# Reading a minibinder's interface with superoxide dismutase

The starting design is a helical minibinder of 92 residues that rests its first two helices against superoxide dismutase.

Target sequence: MFHKEGTQSILLGSFQLEKLPFAYDALAPDLTAITLESHYGKHYLNYTNNLNKAVLGTELENLTIEEVLKKLDVNNPVIRNNAGGYYNHSLYFKCMTTKSGEEPKDTLASSITKDFVSFSNFKTTFKDAATKQFGSGWLWLVVDKTGVLQLTTTQNQDNPLMPNAPVVGFHGTPILGIDLWEHAYFLDYQYKKKNYIDAFFNHINWEVVNENYKATFKK

Starting binder sequence: DEEEEAFNLYYDAIEGLVKLYGYIKRYGSFAEDDLDKMFDKLWAFVKKKGVKKDVLKAFNKWFSEFQKDPKKTLKKFKTADEMLDFLLKILQ

Folding the sequences together gives this model.
Amino acid sequence: MFHKEGTQSILLGSFQLEKLPFAYDALAPDLTAITLESHYGKHYLNYTNNLNKAVLGTELENLTIEEVLKKLDVNNPVIRNNAGGYYNHSLYFKCMTTKSGEEPKDTLASSITKDFVSFSNFKTTFKDAATKQFGSGWLWLVVDKTGVLQLTTTQNQDNPLMPNAPVVGFHGTPILGIDLWEHAYFLDYQYKKKNYIDAFFNHINWEVVNENYKATFKK
Amino acid sequence: DEEEEAFNLYYDAIEGLVKLYGYIKRYGSFAEDDLDKMFDKLWAFVKKKGVKKDVLKAFNKWFSEFQKDPKKTLKKFKTADEMLDFLLKILQ
């Protein structure tokens, strides 16, 4: 029941389910196989399929996900939720690694120090913001329109690329996101959200986040 | 099918319990330590033996009503133990 990657990718239409970069059990015990199987194989797959159904035959069908997010009508909940859910989970899984306790390097490390004083302070600020976010939603590391790194939270499947969706913080380009929906952590951590946040932070793929960061320089 | 329905009911109930923790923490009057002890006991109960489908349906229905006015329901309980007793009666 957990995921049907190969055949579903071919059948998903304009937006493809991105491959999980590791085995379902590769992050255990921090995130167990049943959590990743449900999160990737149920939730991310459903957002992908529902997005493809919703855009079929519309002006959105041949757009990139970023173009859809920038153009979407926030009063259309089907597109809002499924385009958001697709983008958000694509970024989430891409930014995780099986390695533990890695830290940012190079350009991203320098920018974190510049914008957050230190990596230690960034870590504390990130974890506090994630803990305090109420309800189902996301915390993002965002590059704002001036190139400054910011923390931003959103509700449900909204994200900072949606210009007309509310944020707490700044719109901009997300380079990292933590899923704070209950489905991301409940099977492993129950109500202990802080423990999930610690575990997620310990598995951030800082190389990918740095590449995402550098990609914002070309705009 | 029957197994998929049971899993979905279980998944929804667990999601509801975590959301309930958040509502109580935000709107309730219990000390955080008492809330945590309450939920440790709830979790031990749910984990010990599979909660039957009709029990999961009853909890999901109760939680749906709870979400309509969490503050009203939370006023009914003076202590975390009172609320625990109530929830255990639903969860059997």

On the binder's first helix, Tyr11 lies against target Ser38, His43 and Leu187, while Val18 nestles among target Glu182, Tyr185, Phe186, Gln190 and Tyr191. Farther along, binder Arg26 meets target Phe134. On the second helix, Asp36, Phe39 and Asp40 gather around target Tyr191, and Trp43 touches target Gln190.

All structures and binding effects described here are computed predictions, not measurements. Each variant carries one binder mutation and is compared with the reference, the best design up to that point.

## Lys19Leu

How does Lys19Leu affect the binder's affinity for the target?

Result: Predicted affinity decreases, so the starting design remains the reference. On the first helix, lysine lies against target Glu182, whereas leucine touches target Gly135 instead. A positive side chain probably suits the acidic neighbour better.

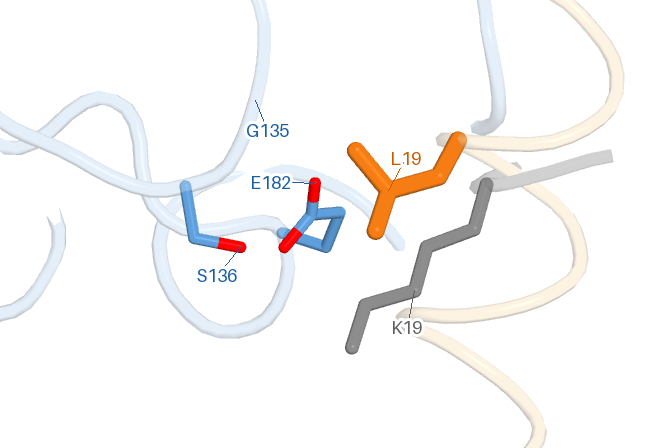
Lys19Leu, with the old side chain in gray, the new one in orange, and target Gly135, Ser136 and Glu182 in blue. Dashes in these pictures mark polar contacts in a single prediction; a bond that most other predictions lack is treated as absent in the text.

## Glu15Asp

What is the verdict on Glu15Asp: tighter, looser or the same binding?

Result: Much looser, by prediction, and Glu15 stays. This first-helix glutamate sits near target Glu182 despite their like charges. Aspartate keeps the charge on a shorter side chain, but the variant cannot be placed reliably on the target, leaving the cause unclear.

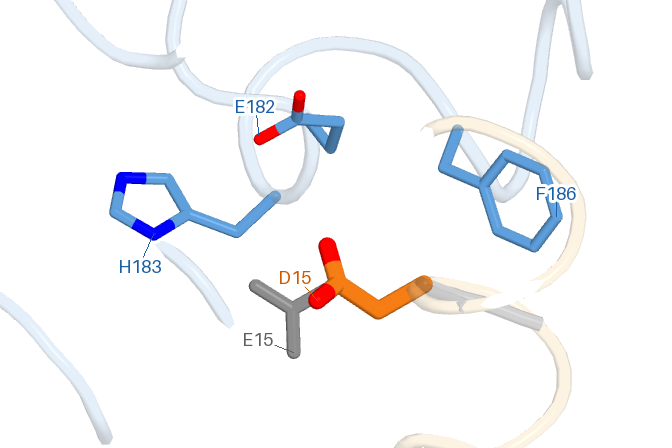
Glu15Asp, overlaid on the reference pose, with target Glu182, His183 and Phe186.

## Glu15Tyr

What is the call on Glu15Tyr: keep, cut or indifferent?

Result: Cut; modelled binding worsens greatly. Tyrosine removes the like charge near target Glu182, yet no dependable binding arrangement emerges. Since both a shorter acid and a bulky ring fare badly, the site may need glutamate's particular length and shape.

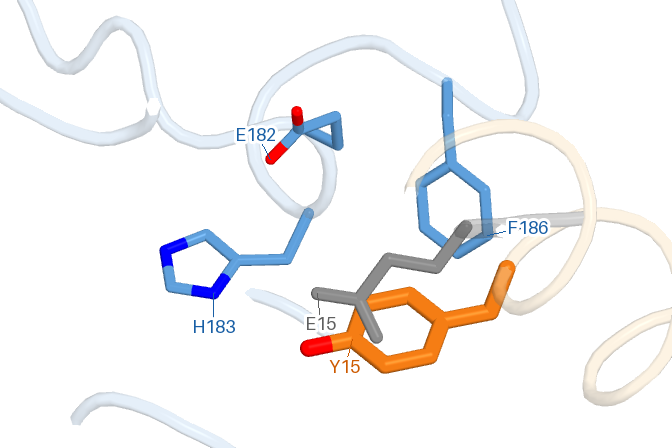
Glu15Tyr with target Glu182, His183 and Phe186.

## Arg26His

Is Arg26His expected to enhance or reduce affinity?

Result: It is expected to enhance affinity greatly, and this variant becomes the reference. Both side chains lie against target Phe134, and binder Tyr27 now joins them there. Histidine's compact ring may fit this aromatic loop residue better while making room for the tyrosine.

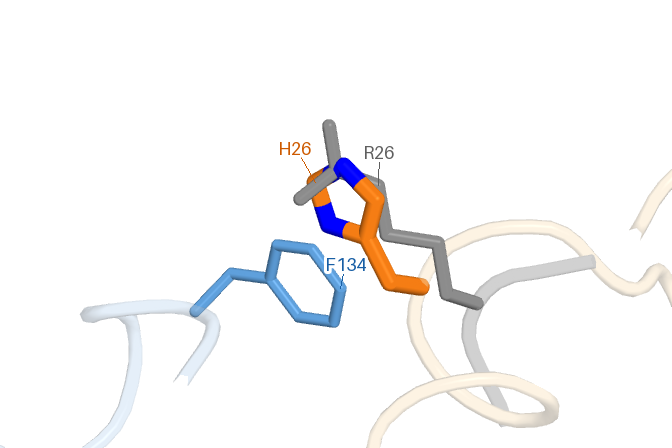
Arg26His with target Phe134.

## Asp36Phe

Should the Asp36Phe variant bind the target worse than the reference?

Result: Yes, it is predicted to bind worse, so Asp36 stays. On the second helix, aspartate rests against target Tyr191 and shares a backbone hydrogen bond with it. Phenylalanine loses both contacts and only grazes target Lys192, perhaps because its ring is too large for the space.

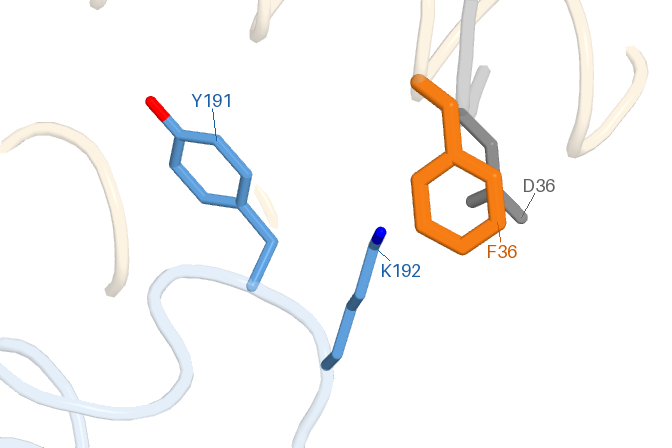
Asp36Phe with target Tyr191 and Lys192.

## Asp36Val

What does Asp36Val do to affinity?

Result: Computed affinity decreases, and the mutation is dropped. Valine still touches target Tyr191 but lacks the backbone hydrogen bond. With two hydrophobic replacements faring worse, a small polar residue seems better suited here.

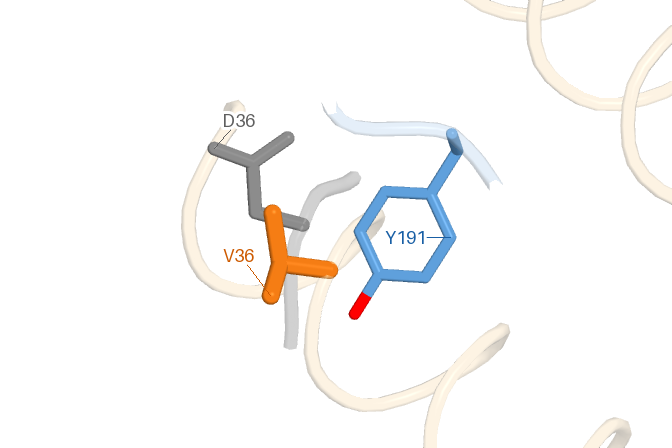
Asp36Val with target Tyr191.

## Glu32Asp

Does Glu32Asp make binding tighter, looser or the same?

Result: About the same in the prediction, so the reference stands. Neither acid makes a lasting target contact from this second-helix position, which probably explains why length matters little.

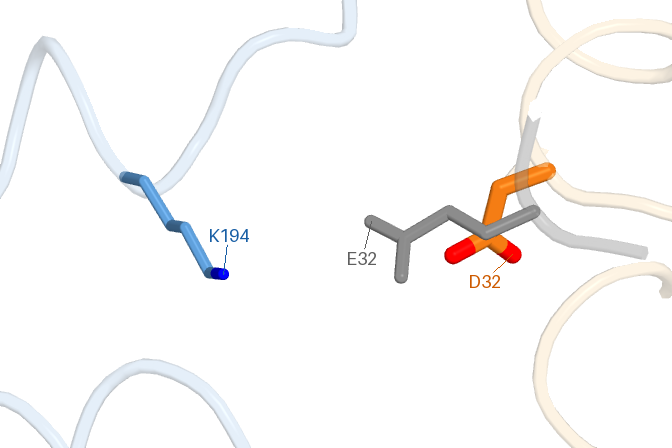
Glu32Asp with target Lys194.

## Asn8His

Keep, cut or indifferent: where does Asn8His fall?

Result: Indifferent; predicted binding is flat, and Asn8 stays. This first-helix asparagine hydrogen-bonds to target His3, while histidine merely brushes target Lys42. The bond appears to contribute little.

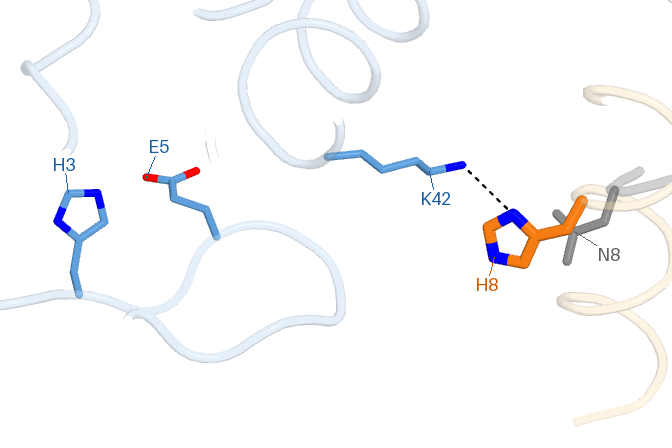
Asn8His with target His3, Glu5 and Lys42.

## Trp43Phe

Would you expect Trp43Phe to raise or lower affinity?

Result: It is expected to raise affinity, and it joins His26 in the reference. Tryptophan contacts target Gln190, whereas phenylalanine reaches both Gln190 and Tyr191. The smaller ring may settle more easily against this target loop.

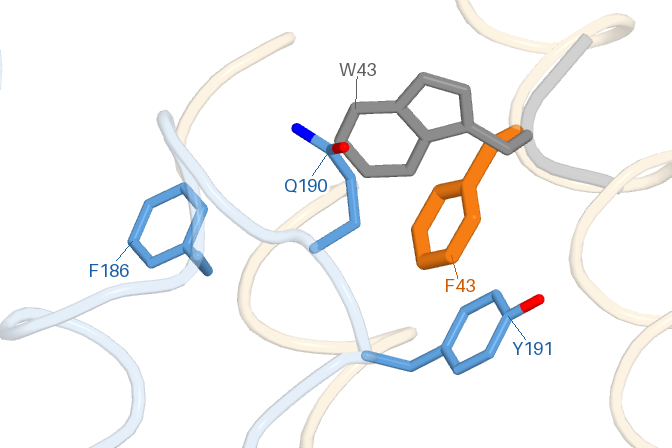
Trp43Phe with target Phe186, Gln190 and Tyr191.

## Val18Phe

Is the Val18Phe variant likely to bind worse than the reference?

Result: Yes, far worse by prediction, so Val18 stays. Phenylalanine keeps most of valine's neighbours but loses target Tyr185, and binder Asp36 separates from target Tyr191. Binder Tyr11 loses its hydrogen bond to target Ser38, leaning on that residue and target His43 instead.

A new salt bridge from binder Asp12 to target Lys42 does not compensate. These scattered changes suggest that a large ring in a snug site displaces the binder.

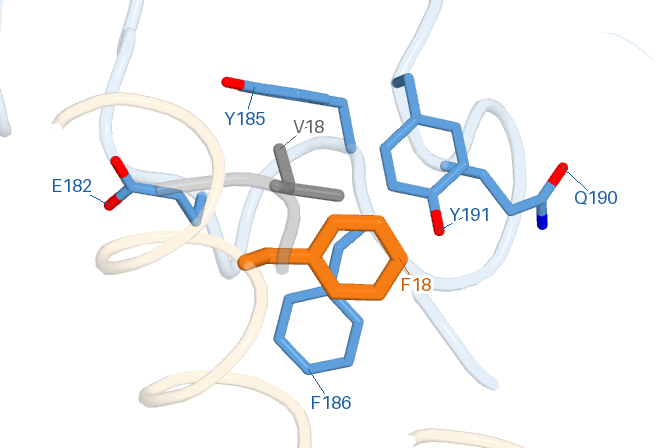
Val18Phe with target Glu182, Tyr185, Phe186, Gln190 and Tyr191.

## Tyr11Phe

What effect does Tyr11Phe have on affinity?

Result: No discernible effect is predicted, and Tyr11 stays. Removing the hydroxyl costs hydrogen bonds to target Ser38 and His43. The ring still covers target Phe186 and Leu187 and picks up target Ile34, which binder Phe7 releases. Hydrophobic contact may make up for the missing bonds.

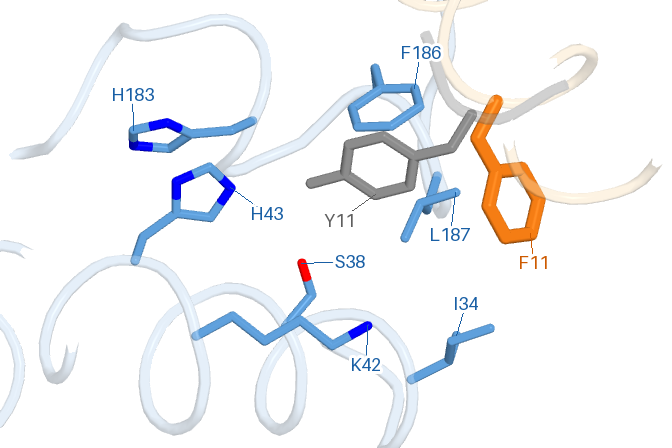
Tyr11Phe with target Ile34, Ser38, His43, Phe186 and Leu187 among its neighbours.

## Phe43Val

Is binding tighter, looser or unchanged with Phe43Val?

Result: Looser, as modelled, so Phe43 stays. Valine keeps the contact with target Gln190 but loses target Tyr191. Phenylalanine seems to offer a useful middle size, with more reach than valine and less bulk than tryptophan.

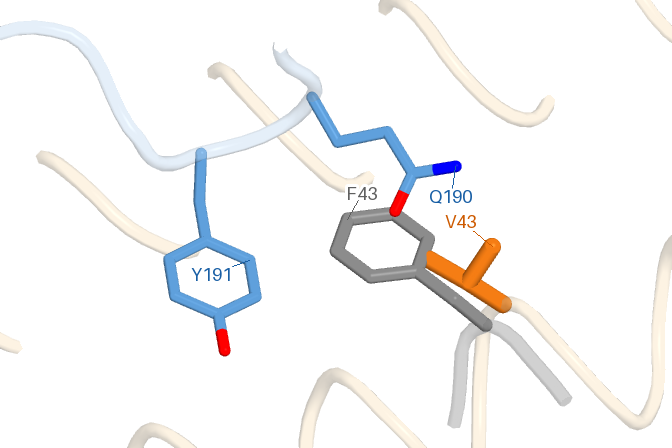
Phe43Val with target Gln190 and Tyr191.

## His26Ile

Should His26Ile be kept, cut or treated with indifference?

Result: Cut; computed binding worsens. Isoleucine still touches target Phe134, but hydrogen bonds disappear between binder Asp36 and target Tyr191, and between binder Tyr11 and target Ser38, which remain in contact. A flat ring may suit Phe134 better than either a branched chain or a long arginine.

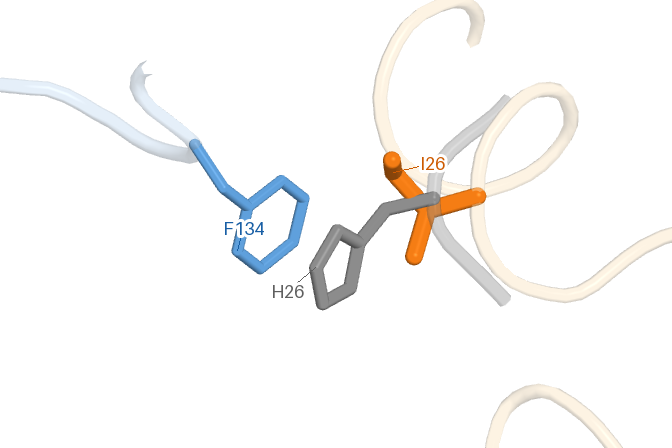
His26Ile with target Phe134.

## Ala58Ser

Is Ala58Ser likely to enhance affinity or reduce it?

Result: It is expected to do neither, and the reference is unchanged. Neither residue makes steady contact with the target from this third-helix position, so the added hydroxyl has no evident partner there.

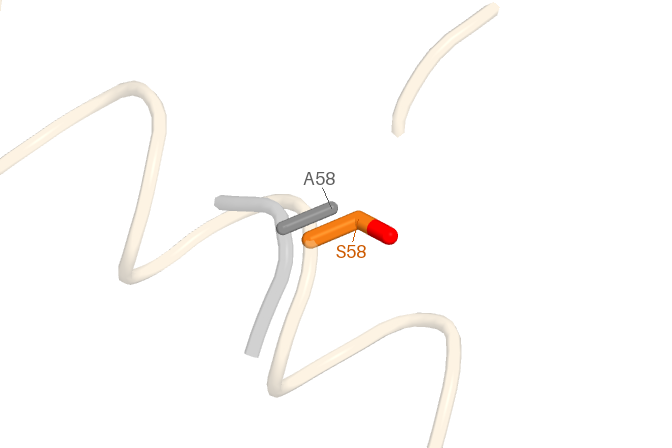
Ala58Ser, with no target residue near enough to draw.

## Phe39His

Should the Phe39His variant bind less well than the reference?

Result: No, it is predicted to bind about equally, and Phe39 stays. Histidine lies against target Tyr191 just as phenylalanine does. Binder Asp36 loses its backbone hydrogen bond to that tyrosine, which suggests that this bond alone does not explain the results at position 36.

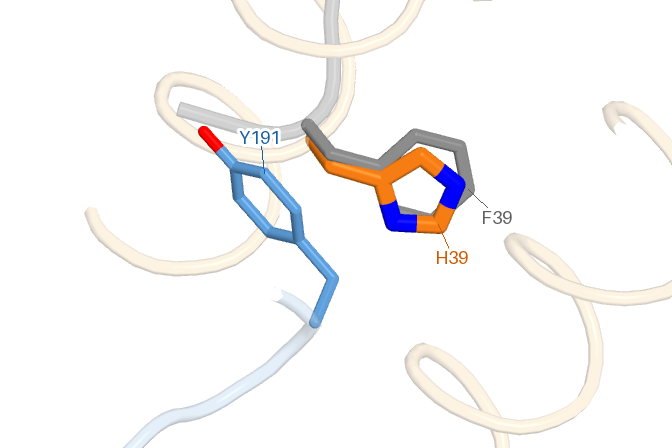
Phe39His with target Tyr191.

## Phe7Asp

How does affinity respond to Phe7Asp?

Result: Modelled affinity shows no clear change, so Phe7 stays. Near the start of the first helix, phenylalanine touches target Ile34, while aspartate finds no lasting partner. Binder Tyr11 also loses its hydrogen bond to target Ser38. Both interactions appear dispensable.

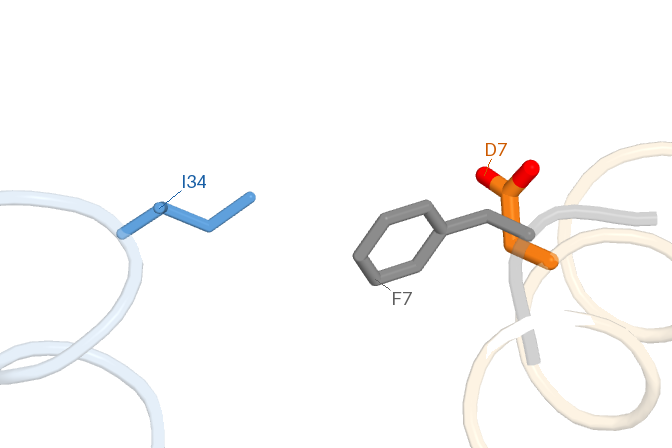
Phe7Asp with target Ile34.

## Ile14Gly

Tighter, looser or the same: what is the verdict on Ile14Gly?

Result: Tighter, by prediction, and Gly14 joins His26 and Phe43 in the reference. Isoleucine rests on target Phe186, which glycine hardly reaches. Along the same helix, binder Phe7 gains contact with target Leu187, binder Asn8 hydrogen-bonds to target Lys42, and binder Tyr11 trades its bond to target Ser38 for simple contact. Binder Phe43 loses target Tyr191.

Glycine usually destabilizes a helix, but removing bulk here may let the binder settle differently. The contacts do not establish the cause.

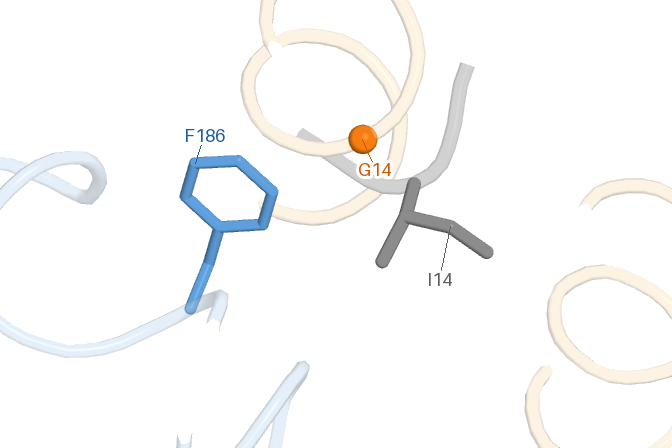
Ile14Gly with target Phe186.

## Phe39Glu

What call does Phe39Glu earn: keep, cut or indifferent?

Result: Indifferent; computed binding is flat, and Phe39 stays. Glutamate maintains contact with target Tyr191. Binder Asp36 loses its backbone hydrogen bond to that residue, while binder Phe43 gains target Phe186. Position 39 apparently does not require a ring.

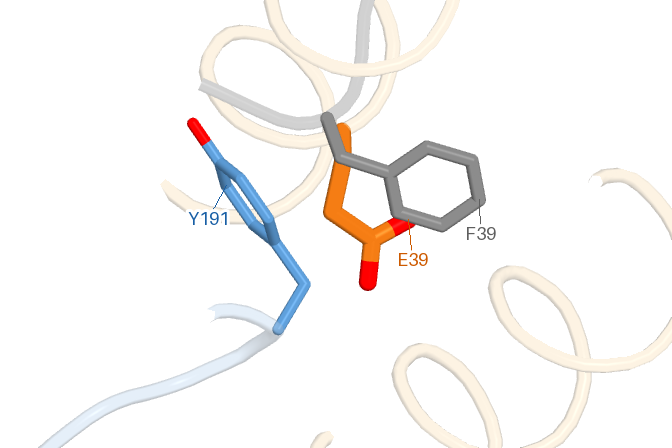
Phe39Glu with target Tyr191.

## The final design: Ile14Gly, Arg26His and Trp43Phe

The best design carries these three mutations and is predicted to bind far better than the starting design, with a confidently modelled interface.

Final binder sequence: DEEEEAFNLYYDAGEGLVKLYGYIKHYGSFAEDDLDKMFDKLFAFVKKKGVKKDVLKAFNKWFSEFQKDPKKTLKKFKTADEMLDFLLKILQ

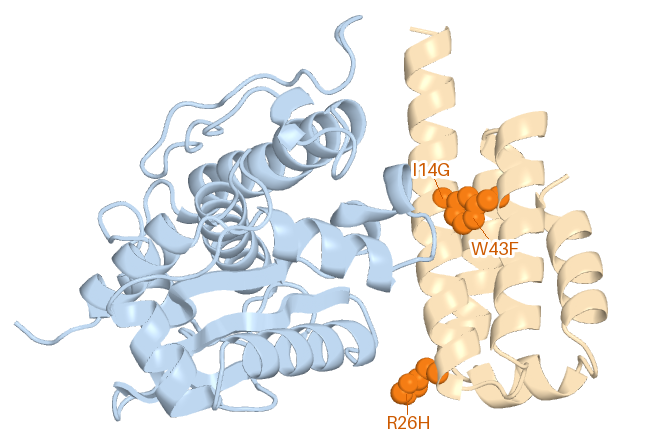
The whole final complex, with the target in pale blue, the binder in pale orange and the side chains that differ from the start as orange spheres.

## What this target wants from a binder

The predictions favor a close fit against the target stretch from Glu182 to Tyr191, together with aromatic contact at target Phe134. On the binder's first helix, that means compact valine at 18, glutamate at 15, lysine at 19 and minimal bulk at 14. Histidine is preferred at 26, where it meets target Phe134 alongside binder Tyr23 and Tyr27. Either tyrosine or phenylalanine serves at 11.

On the second helix, the predictions favor small, polar aspartate at 36 and a medium-sized aromatic ring at 43. Binder positions 7, 8, 32, 39 and 58 tolerate the replacements tried.

The changes to avoid, on these predictions, are above all a large ring at 18 and aspartate or tyrosine at 15. Hydrophobic replacements at 19 and 36, and branched aliphatic side chains in place of the rings at 26 and 43, are also expected to weaken binding.